# A nanobody against CdiI: fitting a surface of mixed polarity

The site on this CdiI immunity protein domain-containing protein, from Actinomycetes, poses an awkward chemical problem. Valines, leucines and prolines offer nonpolar surface, but they lie among arginines and acidic residues. A binder has to cover the greasy patches without stranding a charge or pressing it against another of the same sign.

All the structures and binding outcomes here are computed predictions, not measurements.

The target: MIRDQVREFVRLGCPLPSEQDNSEEGDEAFDEMERALHAIEKPVTDEEARLLVTCFGDDDCFGLAWTLLHLVESAPSPVVTSRPADDANTWISRLWMRYQNSLAG

The starting nanobody: QVQLVESGGGLVQAGGSLRLSCAASGSIDDALGEGWYRQAPGKQRELVAAIYGEGTLFYADSVKGRFTLSRDNAKNTVYLQMNSLKPEDTAVYYCNVFPGSGYWGQGTQVTVSS

Modelled complex:
Amino acid sequence: MIRDQVREFVRLGCPLPSEQDNSEEGDEAFDEMERALHAIEKPVTDEEARLLVTCFGDDDCFGLAWTLLHLVESAPSPVVTSRPADDANTWISRLWMRYQNSLAG
Amino acid sequence: QVQLVESGGGLVQAGGSLRLSCAASGSIDDALGEGWYRQAPGKQRELVAAIYGEGTLFYADSVKGRFTLSRDNAKNTVYLQMNSLKPEDTAVYYCNVFPGSGYWGQGTQVTVSS
Repeated sequence: MIRDQVREFVRLGCPLPSEQDNSEEGDEAFDEMERALHAIEKPVTDEEARLLVTCFGDDDCFGLAWTLLHLVESAPSPVVTSRPADDANTWISRLWMRYQNSLAG
Repeated sequence: QVQLVESGGGLVQAGGSLRLSCAASGSIDDALGEGWYRQAPGKQRELVAAIYGEGTLFYADSVKGRFTLSRDNAKNTVYLQMNSLKPEDTAVYYCNVFPGSGYWGQGTQVTVSS
């Protein structure tokens, strides 16, 4: 049910690294993780989305957090179905708000 | 703030078993789940087992069938039962909540001798 490409990204990129990681080892790991993330084809399954949502870090990760968000949103069902706490991870709050906005209309 | 404490590691011969514990103190109300990670020297930290949401379980391929994750809600504790241990399982094991936010403890060392 969880595809190998998703499992590989989760192994490497859970959580996504901070934009403030400038080490050379971080650069090589980042490239491998980025390739793994881009190898995941949409749509993801609900099971995959529940796993992927655990990988958000603290920042945009040079745009990769948006890629991850759109993967999660491609699942048939929303992962975040209730209002998160005020101090929840920003990306969890964005998933919830974007789902709510999709229902308005 | 959540405080997570890992325990239960040790030295064990190949084929043996260990049970790791992850005790949480403080609130985990905004967590989506909990899991176990491991990091061997010179390698990246990897997720090995997780409970997400209403009991959904994940196991890395390398541990599937050998490791079992369980939760004791009364004790606010997650356990990782590790059976049929292999030298390749040697690592520092960490627990954390999902999504992660930098709450990494010192971990608990597991060493599997051949």

Residues are numbered sequentially along each chain, with no antibody numbering scheme. Every substitution is in the binder, and each candidate is built on the running best, initially the starting nanobody.

## The loops around the target's Arg50 and Val53

The first candidate is L32I/Y52R/T56I. The binder's Leu32, in CDR1, rests on the target's Val53. In CDR2, Tyr52 lies against the target's Arg50, which Thr56 only grazes. Against the running best, predicted binding is worse, and the model finds no convincing way to dock it. An arginine facing Arg50 could be repelled, though any of the three substitutions may be responsible.

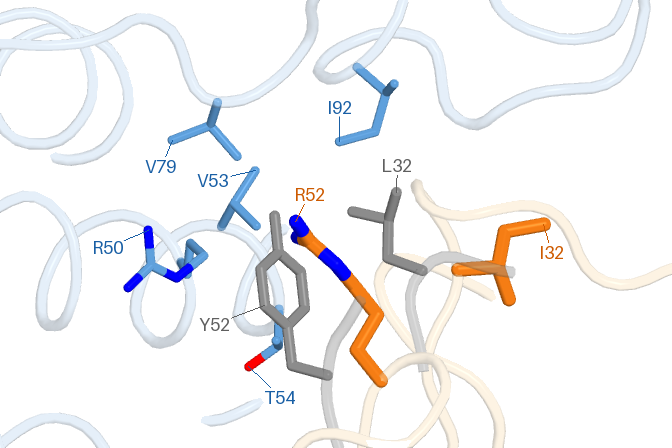
Y52R and L32I near the target's Arg50, Val53 and Val79, with old side chains in gray, new ones in orange and target residues in blue. These views use one predicted model apiece and draw its polar contacts as dashes; only those that persist from model to model count as bonds in the text.

Y52Q/T56K changes the same two CDR2 residues beside the target's Arg50. Swapped into the running best, the pair leaves predicted binding about the same and is not kept. Gln52 lies against the target's Arg50 and Leu51 and hydrogen-bonds to the backbone of its Glu47, while Lys56 leans on that glutamate. An aromatic ring seems dispensable at position 52.

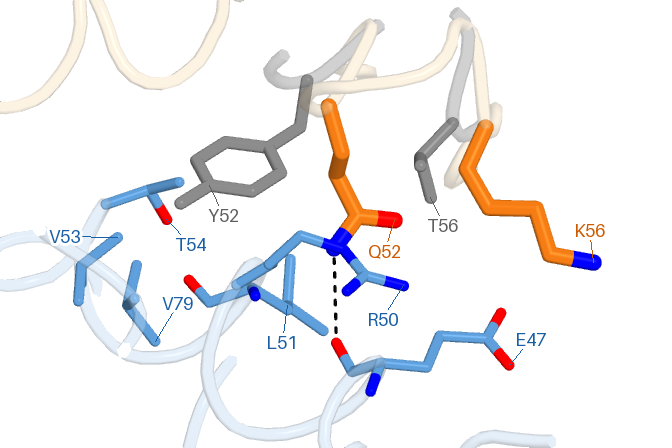
Y52Q and T56K beside the target's Glu47, Arg50 and Leu51.

L32V/Y52W/G100S again alters the binder's contacts with the target's Val53 and Arg50, along with Gly100 in CDR3, which brushes the target's Asn89. Compared with the running best, binding is predicted to be weaker, with no reliable placement. Valine may fall short of its partner, or tryptophan may crowd the helix.

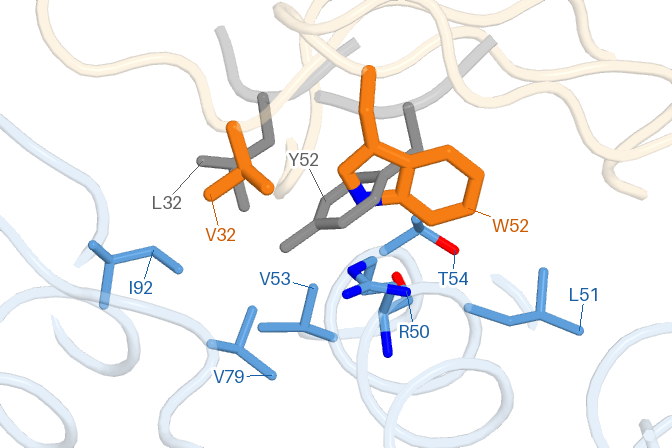
Y52W and L32V near the target's Arg50, Leu51 and Val53.

Y52R/F98Y replaces the tyrosine on the target's Arg50 and the CDR3 phenylalanine on its Thr54. After these substitutions, predicted affinity is much lower and the docking is uncertain. Both candidates carrying Arg52 have now lost ground, which fits charge repulsion without proving it.

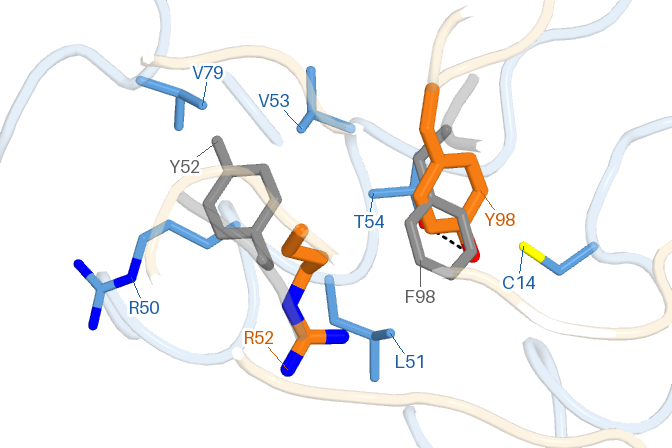
Y52R and F98Y near the target's Arg50 and Thr54.

L32R/G100D puts charges in place of the leucine on the target's Val53 and the glycine near its Asn89. The prediction is worse than for the running best, again without a dependable complex. A nonpolar patch probably offers little to compensate an arginine for the water it gives up.

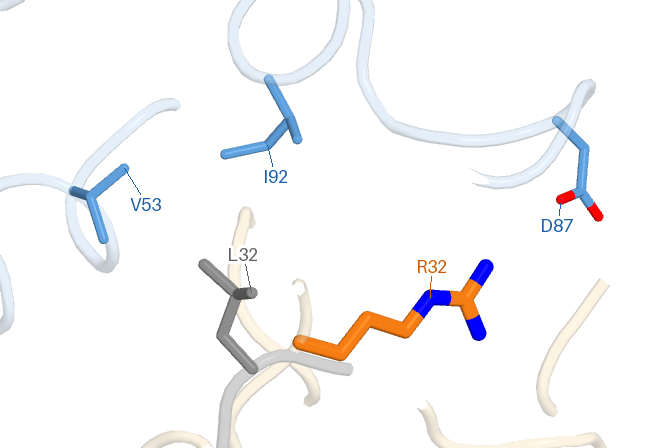
L32R near the target's Val53, Asp87 and Ile92.

## CDR2, CDR3 and the framework between them

T56N/F58Y changes the threonine at the edge of the target's Arg50 and the phenylalanine lying on its Arg7 and Leu51. Together they greatly boost predicted binding, and this becomes the running best.

Asn56 still hardly meets the target, but Tyr58 keeps both ring contacts and also reaches the target's Val10. In the framework, Tyr37 gains a hydrogen bond to the backbone of the target's Cys14 and rests on its Pro15. The binder's Gln44 meets the target's Leu12, while Leu47 lets go of Val10. Tyrosine plausibly suits this border between charged and greasy surface, although neither substitution is tested alone.

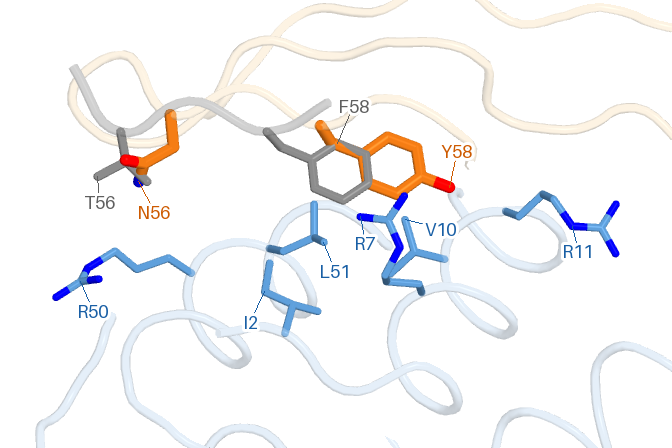
F58Y and T56N with the target's Arg7, Val10, Arg50 and Leu51.

N56S/F98Y swaps that peripheral asparagine and the phenylalanine now touching the target's Cys14 and Thr54. Predicted binding is roughly equivalent, so the running best stays. The binder shifts, and Tyr98 hydrogen-bonds to the backbone of the target's Thr54 and reaches its Ile92, while Leu32 leaves the target's Val53. Gains and losses may simply cancel.

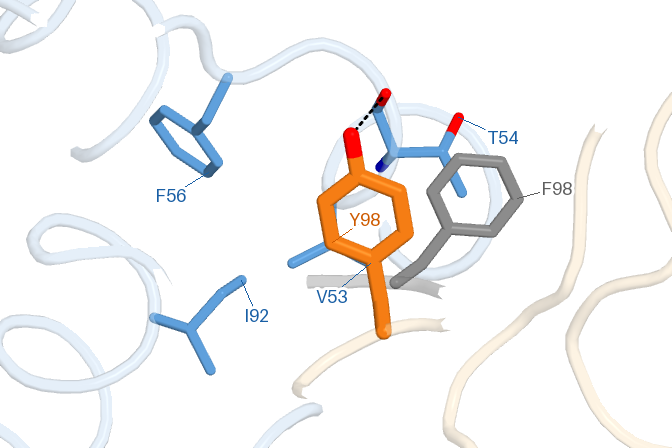
F98Y near the target's Thr54 and Ile92, with the old binder laid onto the new pose.

Y52L/Y59A removes two tyrosines, one covering the target's Arg50 and Leu51, the other bonded through its backbone to the target's Arg7. Afterward, predicted affinity is far lower. Ala59 keeps that bond, but Leu52 touches only Arg50, and the framework's Tyr37 and Gln44 lose their recently gained contacts. The smaller side chains may seat the binder less well.

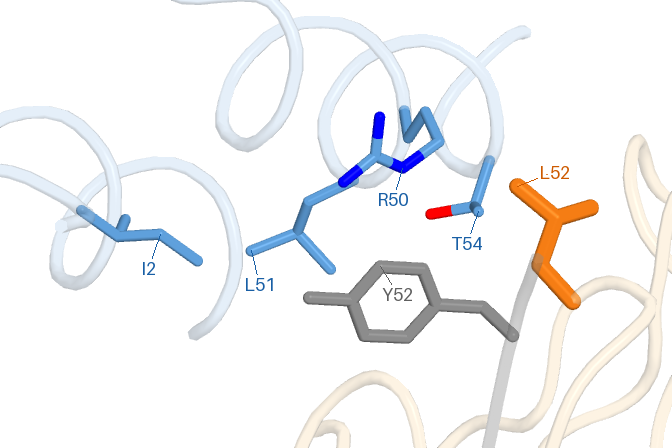
Y52L beside the target's Arg50 and Leu51.

G100S/S101R alters two CDR3 residues that skim the target, Gly100 near its Asp58 and Asn89, and Ser101 near Asp58. Relative to the running best, modelled binding is worse. Ser100 makes a backbone hydrogen bond to the target's Asn89, but Arg101 forms no salt bridge with the nearby aspartates. Framework contacts with the target's Arg11 and Leu12 disappear, suggesting a cost elsewhere in the interface.

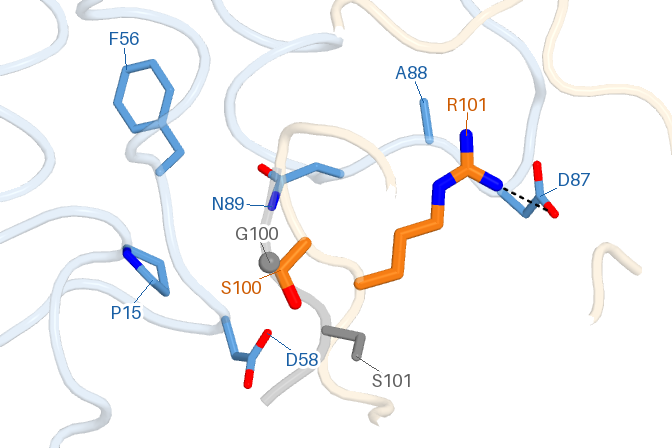
G100S and S101R near the target's Asp58, Asp87 and Asn89.

Y52L/E54D/F98D changes the tyrosine on the target's Arg50 and Leu51, a CDR2 glutamate with no lasting contact, and the phenylalanine on the target's Cys14 and Thr54. Swapped in, the trio improves predicted binding and becomes the running best.

The binder settles into a shifted position. Leu52 now covers both Arg50 and Leu51, Asp54 forms a salt bridge with Arg50, and Asp98 hydrogen-bonds to the target's Asn89. The framework's Leu47 pairs backbone to backbone with the target's Cys14. The shorter acid may present its charge better, but the credit is shared. Y52L has now appeared in both a loss and a gain, so its context evidently matters.

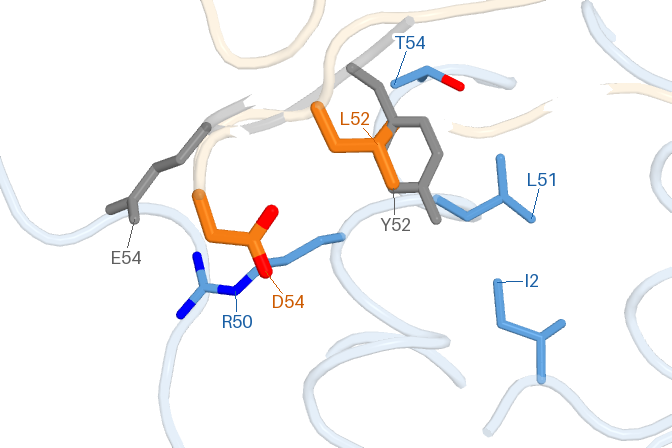
Y52L and E54D beside the target's Arg50, Leu51 and Thr54.

## CDR2 across the target's helices

Y58H/Y59L replaces the ring on the target's Val10 and Leu51 and its neighbor, whose backbone bonds to the target's Arg7. Against the running best, predicted binding is much weaker, and no credible docking emerges. Histidine is smaller and more polar than tyrosine and may cover that patch poorly, though Leu59 could contribute.

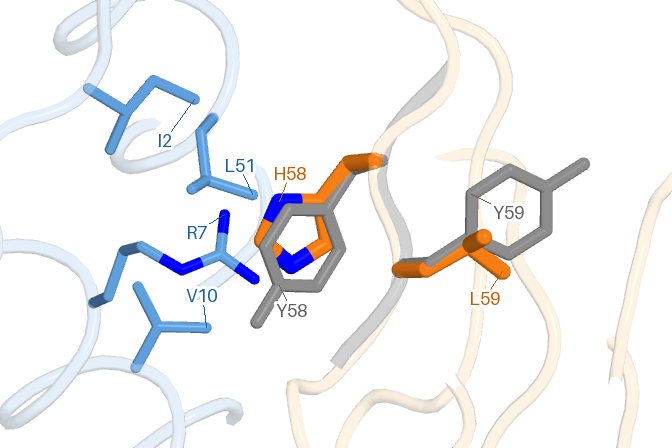
Y58H and Y59L near the target's Arg7, Val10 and Leu51, with the variant laid onto the earlier design's pose.

L52F/D54S changes both CDR2 residues that hold the target's Arg50. With these in place, predicted affinity falls sharply. The binder docks differently, with Phe52 on the target's Lys42 and Pro43, and Ser54 bonded to the backbone of Lys42. Losing the acid while enlarging its neighbor may remove the preference for the original site.

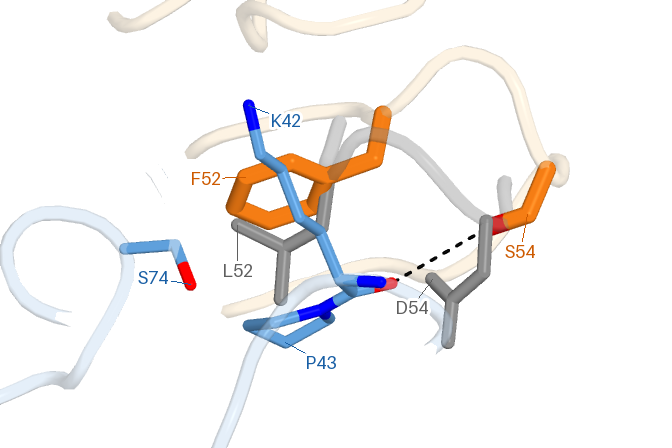
L52F and D54S near the target's Lys42 and Pro43, with the old binder laid onto the new pose.

## CDR1 and CDR3 around the target's Ile92

L32N/L52M/G100V replaces the leucine on the target's Val53 and Ile92, the leucine on its Arg50 and Leu51, and the glycine now paired with the backbone of its Phe56. The predicted result is far worse than the running best, with no trustworthy placement. Asparagine seems a poor match for a greasy patch, and valine may restrict the CDR3 backbone.

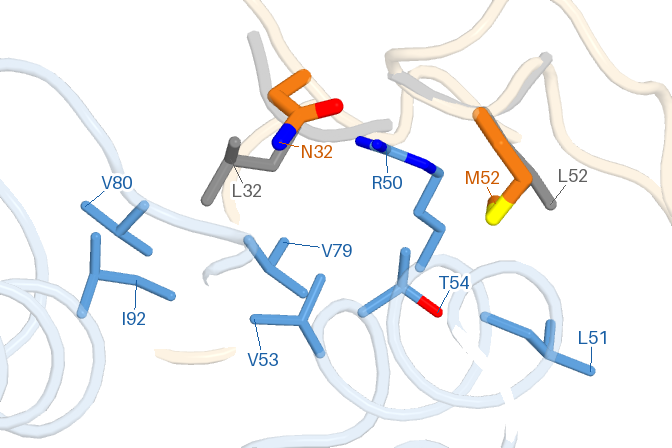
L32N and L52M near the target's Arg50, Val53 and Ile92, with the variant laid onto the earlier design's pose.

G33T/D98T changes a CDR1 glycine that just reaches the target's Thr54 and the aspartate bonded to its Asn89. The pair strengthens predicted binding and is carried forward as the running best.

Thr33 now rests on the target's Thr54, and Thr98 trades the Asn89 bonds for packing against the target's Val53 and Ile92. The binder's Leu32 reaches the target's Val79, while the framework's Gln44 bonds to Asp21 and its Arg45 lies on Pro15. Gly100 gives up its backbone pairing. Compact, uncharged side chains plausibly fill this region well, though their separate effects are unknown.

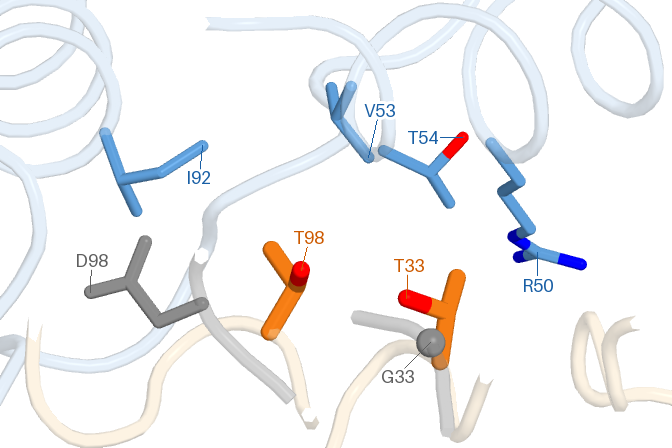
D98T and G33T beside the target's Val53, Thr54 and Ile92, with the old binder laid onto the new pose.

N56R/Y59M/G102T alters the asparagine now on the target's Glu47 and two residues with backbone bonds, Tyr59 to the target's Arg7 and Gly102 to its Asp87. Predicted binding is on a par with the running best, which stays. Arg56 and Met59 keep their predecessors' contacts, and Thr102 rests on the target's Asn89. The binder's Asp54 loses its salt bridge, perhaps offset by new backbone bonds from Gln1 and Leu32.

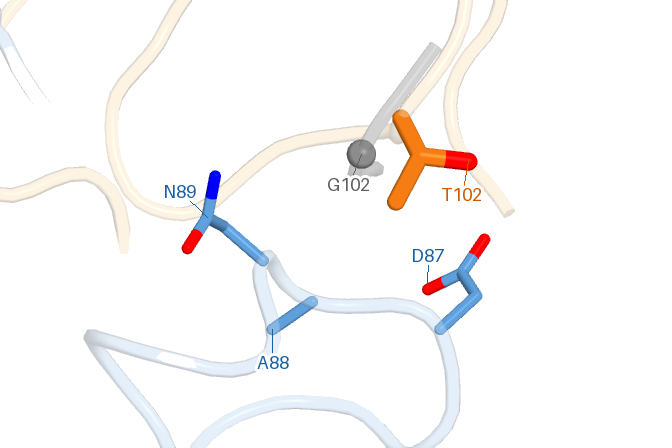
G102T near the target's Asp87, Ala88 and Asn89.

T33S/G100D trims the threonine on the target's Thr54 and replaces the glycine skirting its Asp87 and Asn89. After the change, predicted affinity is about the same, and the pair is not kept. Ser33 makes only faint contact, and Asp100 sits near the like-charged Asp87. A new backbone bond from the binder's Pro99 to the target's Asn89 may compensate.

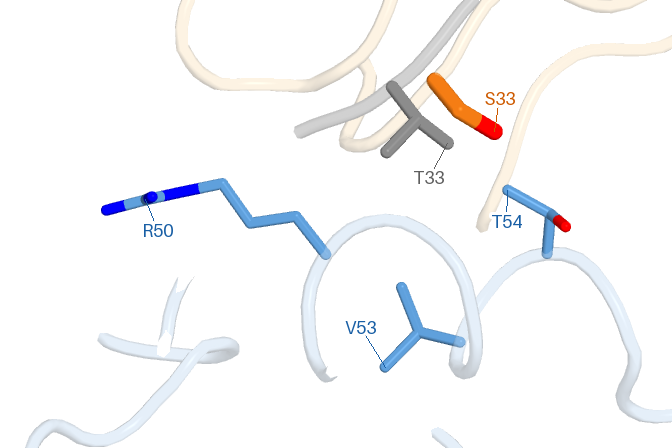
T33S near the target's Arg50, Val53 and Thr54.

G102S/Y103D changes the glycine bonded to the backbone of the target's Asp87 and the tyrosine that grazes that residue. Predicted binding is comparable, leaving the running best in place. Ser102 only skims the target and Asp103 makes no persistent contact, so this end of CDR3 probably contributes little.

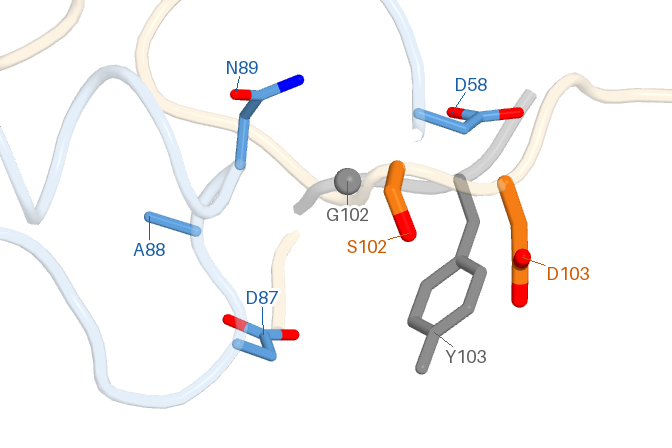
G102S and Y103D near the target's Asp58 and Asp87.

L32R/L52S/D54E replaces the leucine on the target's Val79, the leucine on its Arg50 and Leu51, and the aspartate paired with Arg50. Swapped into the running best, these severely impair predicted binding, and the model cannot place the binder with confidence. Losing two nonpolar contacts at once is a likely cause.

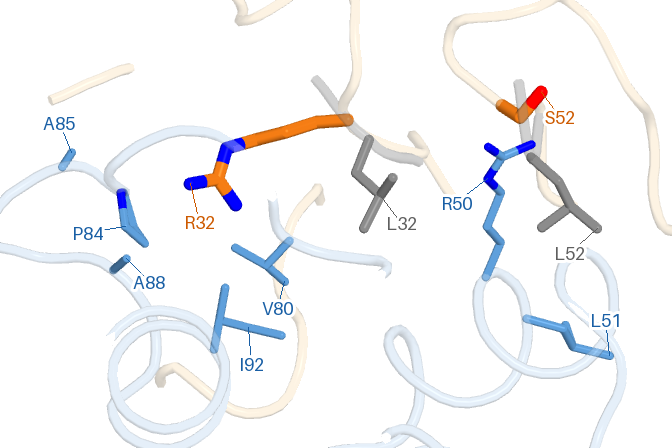
L52S and L32R near the target's Arg50, Leu51 and Ile92, with the variant laid onto the earlier design's pose.

## What this target wants

The best design overall is the G33T/D98T candidate, which differs from the start by G33T/Y52L/E54D/T56N/F58Y/F98T. It is predicted to bind far better than the starting nanobody, and its interface is modelled with confidence.

Its sequence: QVQLVESGGGLVQAGGSLRLSCAASGSIDDALTEGWYRQAPGKQRELVAAILGDGNLYYADSVKGRFTLSRDNAKNTVYLQMNSLKPEDTAVYYCNVTPGSGYWGQGTQVTVSS

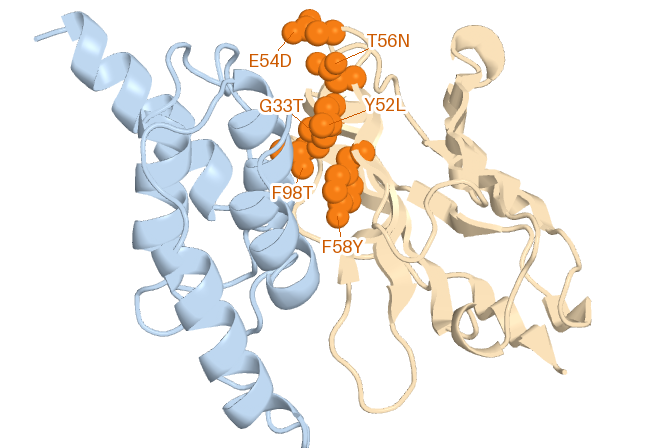
The whole final complex, with the target in pale blue, the binder in pale orange and side chains that differ from the start as orange spheres.

The predictions favor nonpolar cover for the target's helices, with polar groups at the edges. In CDR2, that means Tyr58 over the target's Val10 and Leu51, and Leu52 against its Arg50 and Leu51, with Asp54 alongside to pair with Arg50. In CDR1 and CDR3, they favor Leu32 on the target's Val79, a small residue such as Thr33 on its Thr54, and compact Thr98 and Pro99 around its Ile92. Most of these preferences are inferred from combined substitutions.

The framework carries part of the interface too. The binder's Tyr37, Arg45 and Leu47 meet the target's Cys14 and Pro15 loop, Gln44 bonds to its Asp21, and Asp61 forms a salt bridge with its Arg7. Binder position 56 accepts several polar side chains, and positions 102 and 103 also appear forgiving.

The predictions argue against replacing the binder's Leu32, since every candidate that does so loses its reliable docking. They also disfavor arginine or tryptophan at position 52, histidine at 58 combined with leucine at 59, and changing Leu52 and Asp54 together.